The target is a BolA family protein from Candidatus Bealeia paramacronuclearis.

Target sequence: MKKIHSKMPMREKIEKKLKTALDPQSLEVIDESHLHQGHSGSKSSGETHYFVRIGSAVFKNMNRIQQHRKVYEVLERELQSGVHALRIEVIAEA

Starting nanobody, numbered sequentially along the chain: QVQLQESGGGLVQAGGSLRLSCAASGSISTDVISTWYRQAPGKQREWVATMLSESKILYASSVEGRFTLSRDNAKNTVYLQMNSLKPEDTAVYYCNLLTVEGDYWGQGTQVTVSS

Modelled complex:
Amino acid sequence: MKKIHSKMPMREKIEKKLKTALDPQSLEVIDESHLHQGHSGSKSSGETHYFVRIGSAVFKNMNRIQQHRKVYEVLERELQSGVHALRIEVIAEA
Amino acid sequence: QVQLQESGGGLVQAGGSLRLSCAASGSISTDVISTWYRQAPGKQREWVATMLSESKILYASSVEGRFTLSRDNAKNTVYLQMNSLKPEDTAVYYCNLLTVEGDYWGQGTQVTVSS
């Protein structure tokens, strides 16, 4: 196991995992934490609220729920370790 | 049209328990993803737990082992059992239901944990 990833930004972790697992033709991972900032002094603020827009052939025969379920399963560890919100938009394949 | 109503919030002492309910009205499919979020005043909304399916439930590390999601399909209701409550759990709790028909939110229920 590589230990160099302790410094990788969460957005990049999410992006890398989605690329590896779902081989998307279209992927945007946007840190929306600044849109949900309601207080000063949060030491863990930033890197907590993400919007994922993704298109992948993996989704071809999945309904909307199956698509969202798949993304959550790929990012399970990130959700458990610091991501406070994950908003997902699945787009049609290009 | 689907409407969600959270209930079961209230004031409780630290160490106590509450059970939150999220009841859906209207006709919805049973293949859904249920999520609870919470937001304390002046803080960001925080993910609490998601039921991806009846056999796959994810919890935030801050609540794992203390909170339990469950679902009663006959009543179209999702429950969040909250045990060993701490003052840090004080927040408005929101239910979210993702369905094939749409993405629905409740209005929230207040949970206040006194020390």
């Amino acid at each position: 196991m590589k230990k160099i990833h302790s410094k990788m930004p969460m957005r990049e972790k999410i992006e890398k995992k989605l690329k590896t697992a779902l081989d998307p033709q279209s992927l945007e991972v946007i840190d929306e934490s600044h849109l949900h900032q309601g207080h000063s002094g949060s030491k863990s603020s930033g890197e907590t609220h993400y919007f994922v827009r993704i298109g992948s052939a993996v989704f071809k025969n999945m309904n909307r729920i199956q698509q969202h379920r798949k993304v959550y399963e790929v990012l399970e560890r990130e959700l458990q370790s610091g991501v406070h919100a994950l908003r997902i938009e699945v787009i049609a394949e290009a | 049209q689907v409407q969600l109503q959270e209930s079961g919030g209230g004031l409780v002492q630290a160490g106590g328990s509450l059970r939150l309910s999220c009841a859906a009205s209207g006709s919805i499919s049973t293949d859904v993803i249920s999520t609870w979020y919470r937001q304390a005043p002046g803080k960001q909304r925080e993910w609490v737990a998601t039921m991806l399916s009846e056999s796959k439930i994810l919890y935030a590390s801050s609540v794992e082992g203390r909170f339990t999601l469950s679902r009663d399909n006959a009543k179209n209701t999702v429950y969040l059992q909250m045990n060993s409550l701490k003052p840090e759990d004080t927040a408005v709790y929101y239910c979210n239901l993702l369905t094939v028909e749409g993405d629905y939110w409740g209005q929230g229920t207040q949970v206040t944990v006194s020390s």

Every structure and every effect on binding here is a computational prediction, not a measurement.

## Step 1: T50F and T99I

The binder's T50, in CDR2, rests against target Y72, while T99, in CDR3, hydrogen-bonds to target R64 through its backbone. Under T50F and T99I, predicted affinity moves upward, and this becomes the working design.

Both contacts persist, and binder I33 and W47 add contacts with target Y72 and V83, respectively. A phenyl ring plausibly covers the tyrosine better than threonine does, though the two substitutions share the credit.

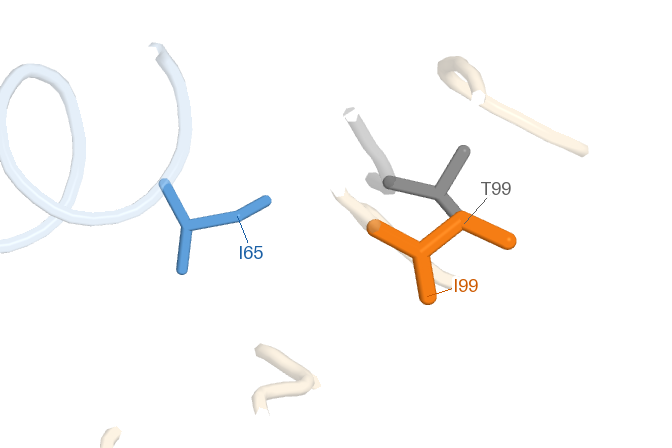
T99I beside target I65, with the old side chain gray, the new one orange and the target blue. Throughout, dashed lines are the polar contacts of just the one model drawn; the text goes by what most predictions agree on, which may be fewer bonds.

## Step 2: L52M

In CDR2, L52 touches target Y72 and makes a backbone hydrogen bond to target R69. For this binder, L52M is predicted to be roughly binding-neutral, so leucine stays.

Methionine keeps both interactions and also reaches target E73 and E76. Brushing charged residues with a nonpolar chain may simply add little.

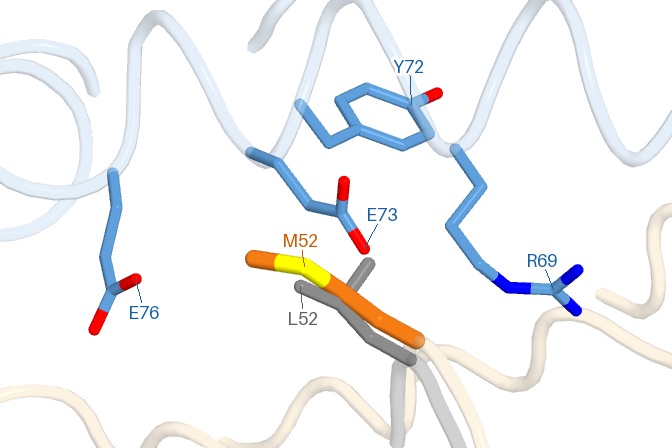
L52M with target R69, Y72, E73 and E76.

## Step 3: F50T and L58F

The binder's F50 lies against target Y72, and L58, also in CDR2, against target E76. Together, F50T and L58F push predicted binding sharply downward, and both are dropped.

The restored threonine has no steady contact, while F58 extends to target L79. Uncovering Y72 is a likely cost, but the added bulk at 58 could also be responsible.

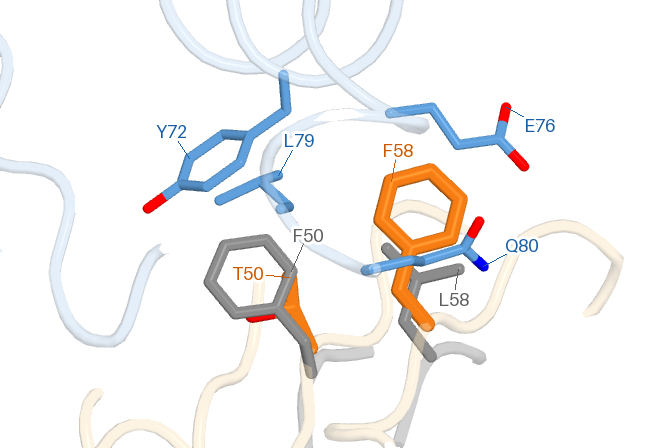
F50T and L58F with target Y72, E76, L79 and Q80.

## Step 4: I99L

Binder I99 holds target R64 with a backbone hydrogen bond. For I99L, the predicted outcome is essentially no change in affinity, and isoleucine remains.

Leucine makes the same bond. Since that interaction uses the main chain, the side chain's branching probably matters little.

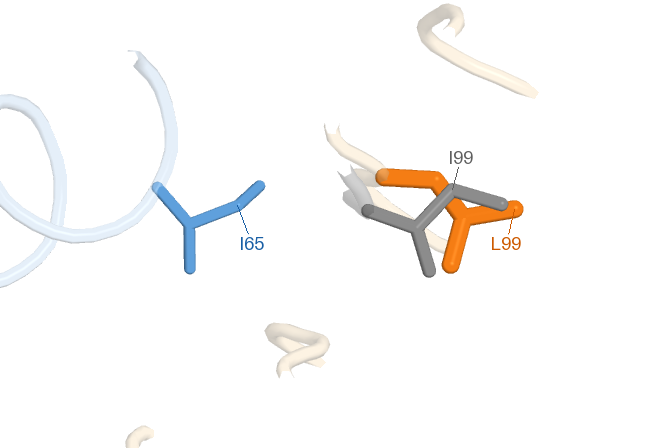
I99L beside target I65.

## Step 5: Y59I

The CDR2 residue Y59 has no steady contact with the target. With Y59I in place, the binder is predicted to outbind the working design, and it takes over that role.

The backbone of I59 now hydrogen-bonds to target Q80, and binder F50 reaches target L79. The benefit looks indirect: isoleucine favors an extended backbone and may help this stretch settle against the target helix.

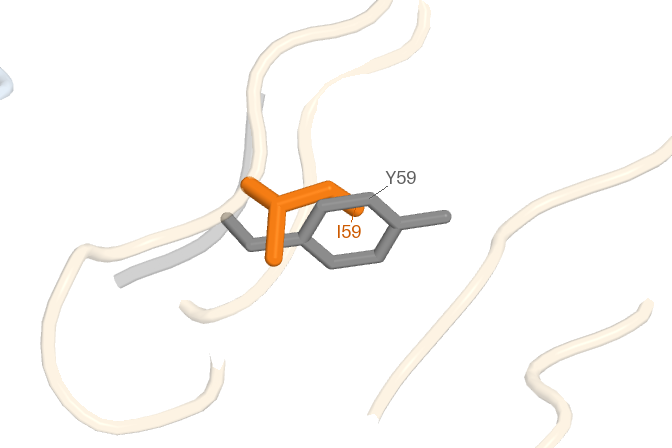
Y59I, with no target residue close enough to be drawn.

## Step 6: D31P

In CDR1, D31 leans on target I65 and forms a salt bridge with target R69. Under D31P, predicted affinity falls steeply, so aspartate stays.

The variant cannot be placed on the target with confidence. Proline removes the negative charge and restricts the backbone, and either could upset the loop's fit.

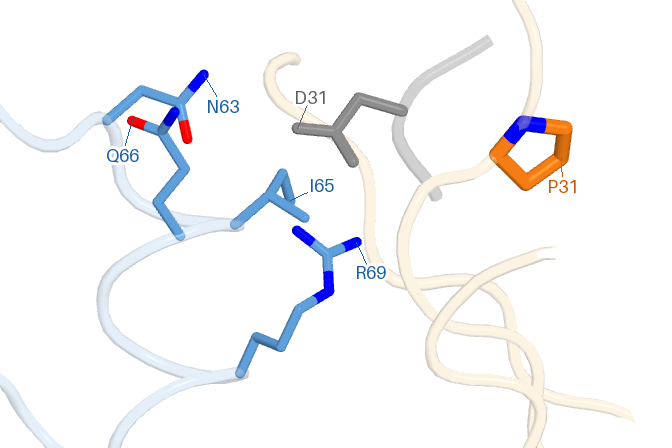
D31P laid onto the earlier design's pose, with target N63, I65, Q66 and R69.

## Step 7: D31E and L98M

Binder D31 meets target I65 and R69, while L98, in CDR3, nestles against target I65 and H68. D31E with L98M is predicted to be about neutral for binding, and neither is kept.

E31 preserves the salt bridge and adds a hydrogen bond to target N63, and M98 extends to target R64. Each substitution conserves the original chemistry, which may explain why both are tolerated.

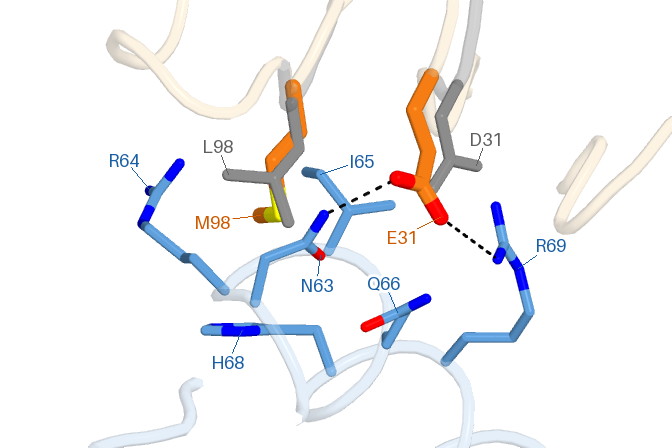
D31E and L98M with target N63, R64, I65, Q66, H68 and R69.

## Step 8: L98M

This time L98, the binder's contact with target I65 and H68, changes alone. Basically, L98M leaves predicted binding where it is, and the working design stands.

Methionine touches the same two residues, suggesting that either flexible, nonpolar chain fits. Binder D31 gains a hydrogen bond to target N63, and binder D103 a salt bridge with target R64, to no evident advantage.

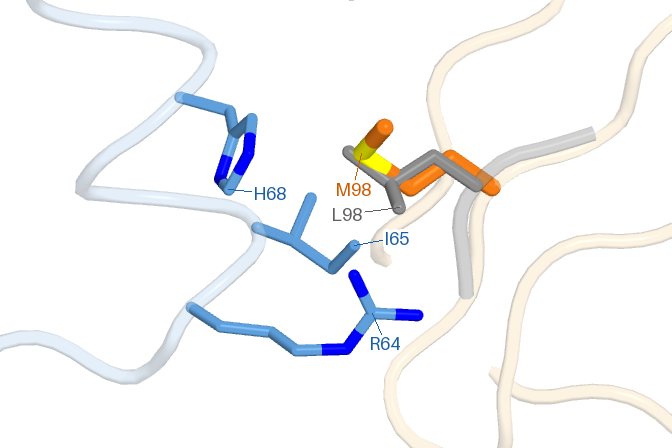
L98M with target R64, I65 and H68.

## Step 9: L98M and E101T

L98 again starts against target I65 and H68, while its CDR3 neighbor E101 has no steady partner. The prediction for L98M with E101T is about the same affinity, so both are set aside.

M98 adds target R64 to its contacts, and T101 remains unengaged. The charge at 101 seems dispensable, as one might expect away from the contact surface.

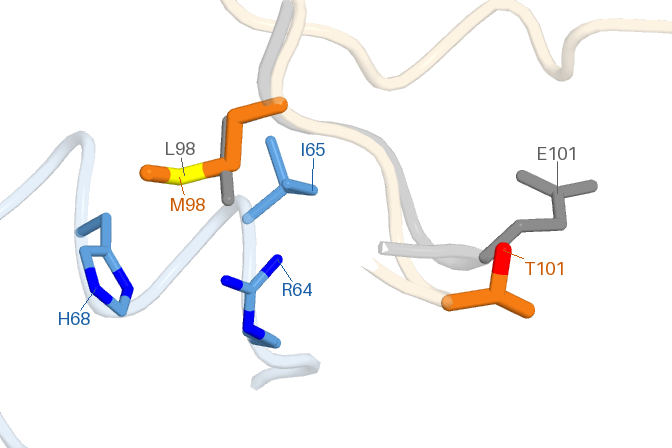
L98M and E101T with target R64, I65 and H68.

## Step 10: I33V and L58Y

The CDR1 residue I33 sits among target I65, H68, R69 and Y72, and binder L58 touches target E76. With I33V and L58Y in place, the binder is predicted to fall far short of the working design, which is retained.

Valine, one carbon smaller, keeps only R69. Y58 hydrogen-bonds to E76 and reaches target Q80, while binder K56 switches its salt bridge from E76 to target E73. Poorer filling at 33, crowding at 58 or both could explain the loss.

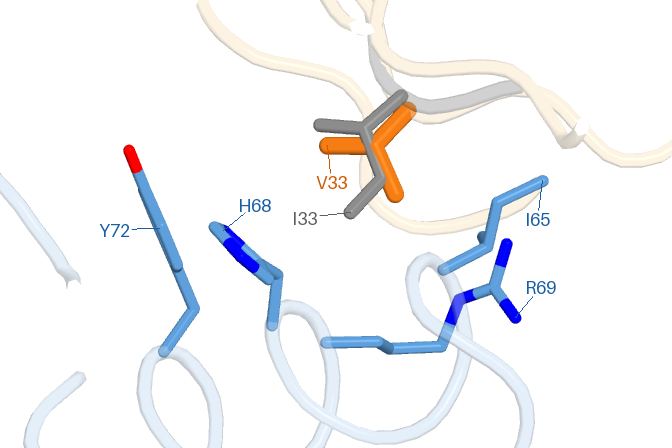
I33V with target I65, H68, R69 and Y72.

## Step 11: D103E

In CDR3, D103 only grazes target R64. Under D103E, predicted affinity hardly moves, and the substitution is not adopted.

Glutamate is just as marginal a contact, so its extra length seems to offer little. Binder I99 loses its hydrogen bond to R64, and binder F50 its contact with target L79, without apparent cost.

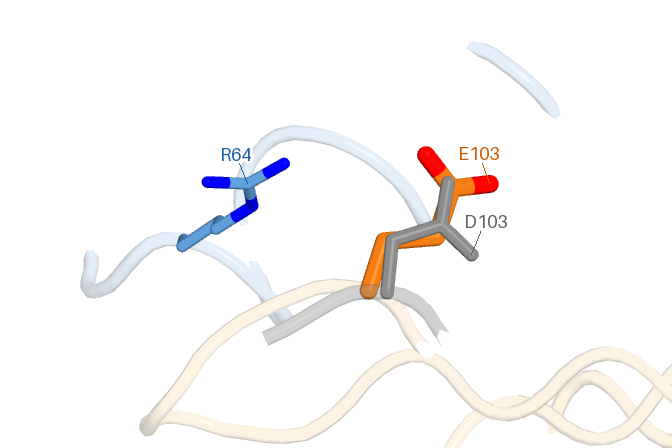
D103E beside target R64.

## Step 12: T30S

T30, in CDR1, makes no lasting contact with the target. For this binder, T30S is computed to be about neutral, and threonine stays.

Serine finds no partner either, so the missing methyl group probably has no role at the interface.

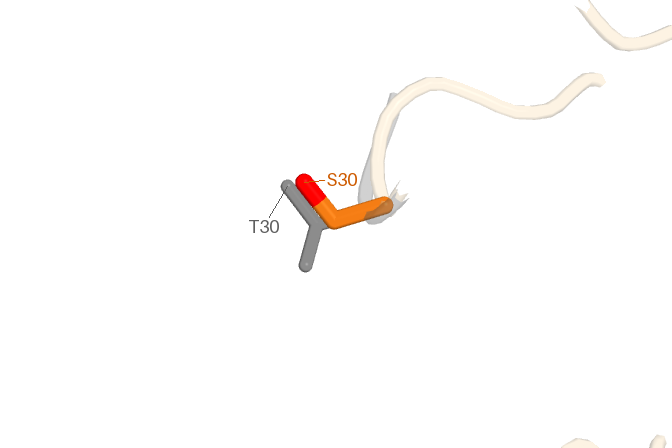
T30S, with no target residue near enough to show.

## Step 13: L98F

The binder's L98 lies against target I65 and H68. L98F pushes predicted binding downward and is discarded.

Phenylalanine keeps those neighbors and adds target R64, so lost contacts are not the explanation. Since methionine is tolerated, the site may prefer a pliable chain to a broad, rigid ring.

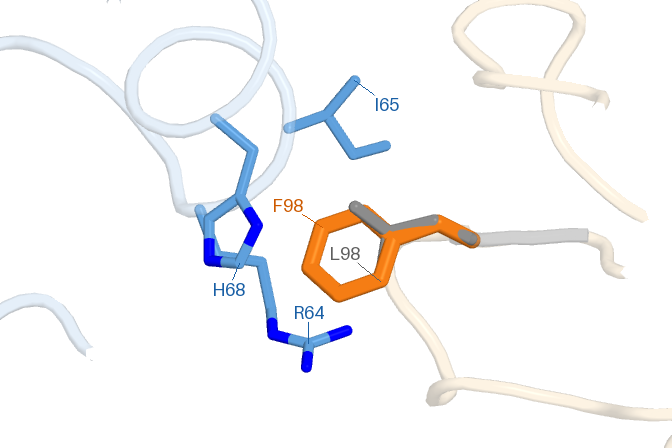
L98F with target R64, I65 and H68.

## Step 14: I33E

Binder I33 fills the space between target I65, H68, R69 and Y72. The predicted outcome of I33E is a large loss of affinity, so isoleucine remains.

No reliable bound arrangement emerges. Although R69 offers a positive charge nearby, glutamate would probably have to shed water to enter a spot better suited to hydrocarbon.

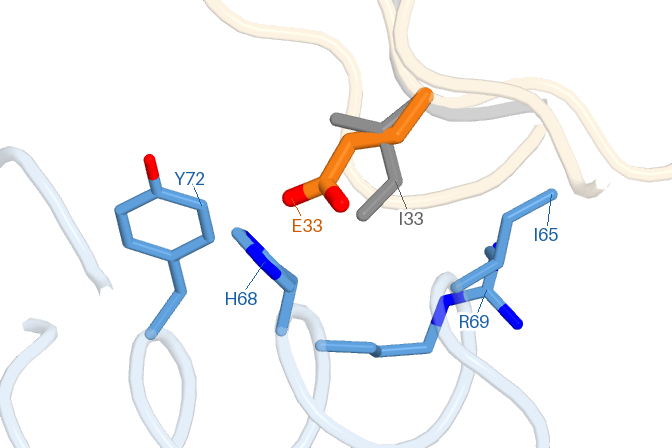
I33E with target I65, H68, R69 and Y72.

## Step 15: V32L and D103E

V32, in CDR1, only skims target I65 and R69, and binder D103 is similarly marginal at target R64. With V32L and D103E in place, the binder is predicted to outbind the working design, and both are carried forward.

L32 makes a backbone hydrogen bond to R69, while E103 has no steady contact. Binder L98 shifts from I65 to R64, and binder I99 loses its bond to R64. Because D103E alone is neutral, V32L is the likelier source of the gain, perhaps by reseating CDR1.

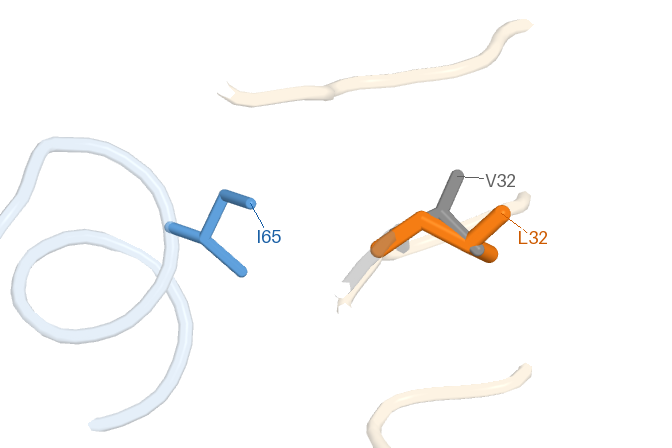
V32L beside target I65.

## Step 16: S53E

In CDR2, S53 sits just within reach of target R69. Under S53E, predicted affinity declines, and serine is kept.

The new glutamate lands close to target E73. Repulsion between the two negative charges probably outweighs any attraction to R69.

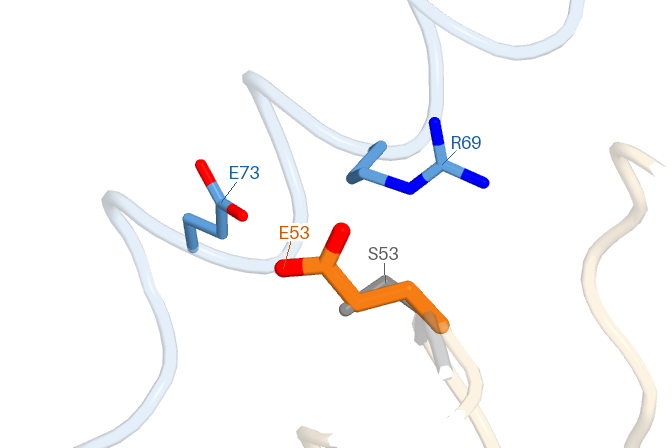
S53E with target R69 and E73.

## Step 17: L52F and I99V

Binder L52 touches target Y72 and bonds to target R69 through its backbone, while binder I99 now only brushes target R64 and I65. L52F with I99V is predicted to hinder binding, and neither is retained.

F52 keeps its predecessor's contacts and spreads to target E73 and L79, V99 stays peripheral, and binder D31 slips off I65. The ring may nudge the binder out of position, but the contacts do not single out a cause.

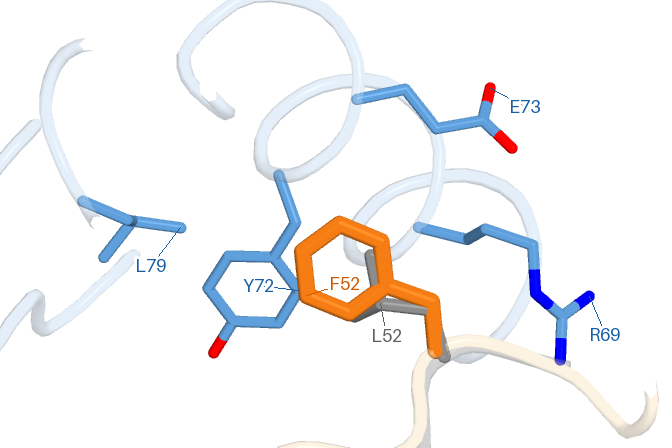
L52F with target R69, Y72, E73 and L79.

## Step 18: K56R and L58F

Two CDR2 residues share target E76: K56 forms a salt bridge with it, and L58 rests against it. Together, K56R and L58F drive predicted binding far downward, leaving the working design unchanged.

R56 bridges to both target E73 and E76, and F58 adds target Q80, but binder I33 loses target Y72. All three variants with an aromatic residue at 58 fare much worse. That points to bulk there, although each carries a second substitution.

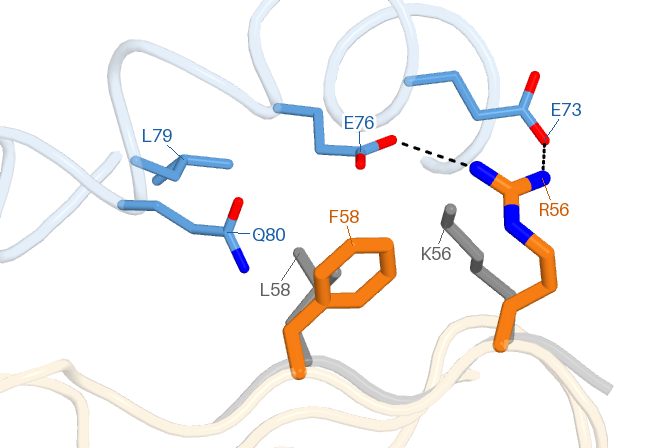
K56R and L58F with target E73, E76, L79 and Q80.

## What the predictions favor

The best design comes from step 15 and carries V32L, T50F, Y59I, T99I and D103E. Its modelled interface is confident, and its predicted binding is far better than that of the starting nanobody.

Final sequence: QVQLQESGGGLVQAGGSLRLSCAASGSISTDLISTWYRQAPGKQREWVAFMLSESKILIASSVEGRFTLSRDNAKNTVYLQMNSLKPEDTAVYYCNLLIVEGEYWGQGTQVTVSS

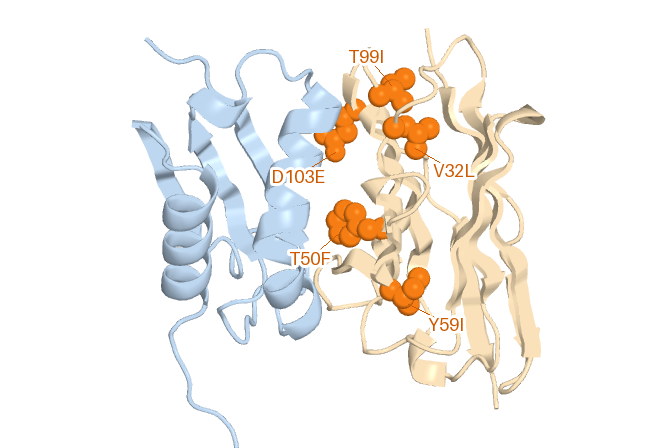
The whole final complex, with the target pale blue, the binder pale orange and the side chains that differ from the start as orange spheres.

The predictions favor close nonpolar packing along the target's helical surface from R64 to Q80. That means binder I33 among target I65, H68, R69 and Y72, binder F50 over target Y72 and L79, and leucine or methionine at binder positions 52 and 98. An acidic residue at binder position 31 pairs with target R69, and binder K56 with target E76.

Backbone hydrogen bonds also contribute, from binder L32 to target R69, binder I59 to target Q80 and binder V100 to target R64. The binder's framework residues Q44 to W47, never varied here, extend the interface to target H49 and H84. Binder positions 30, 101 and 103 appear tolerant of the changes tried.

The predictions argue against proline at binder position 31, glutamate at 33 or 53, and phenylalanine at 98. On less direct evidence, from paired substitutions, they also discourage shrinking 33 or 50 and placing rings at 52 or 58. This target appears to want side chains of fitting size and charge, and extra contacts alone are no sign of better predicted binding.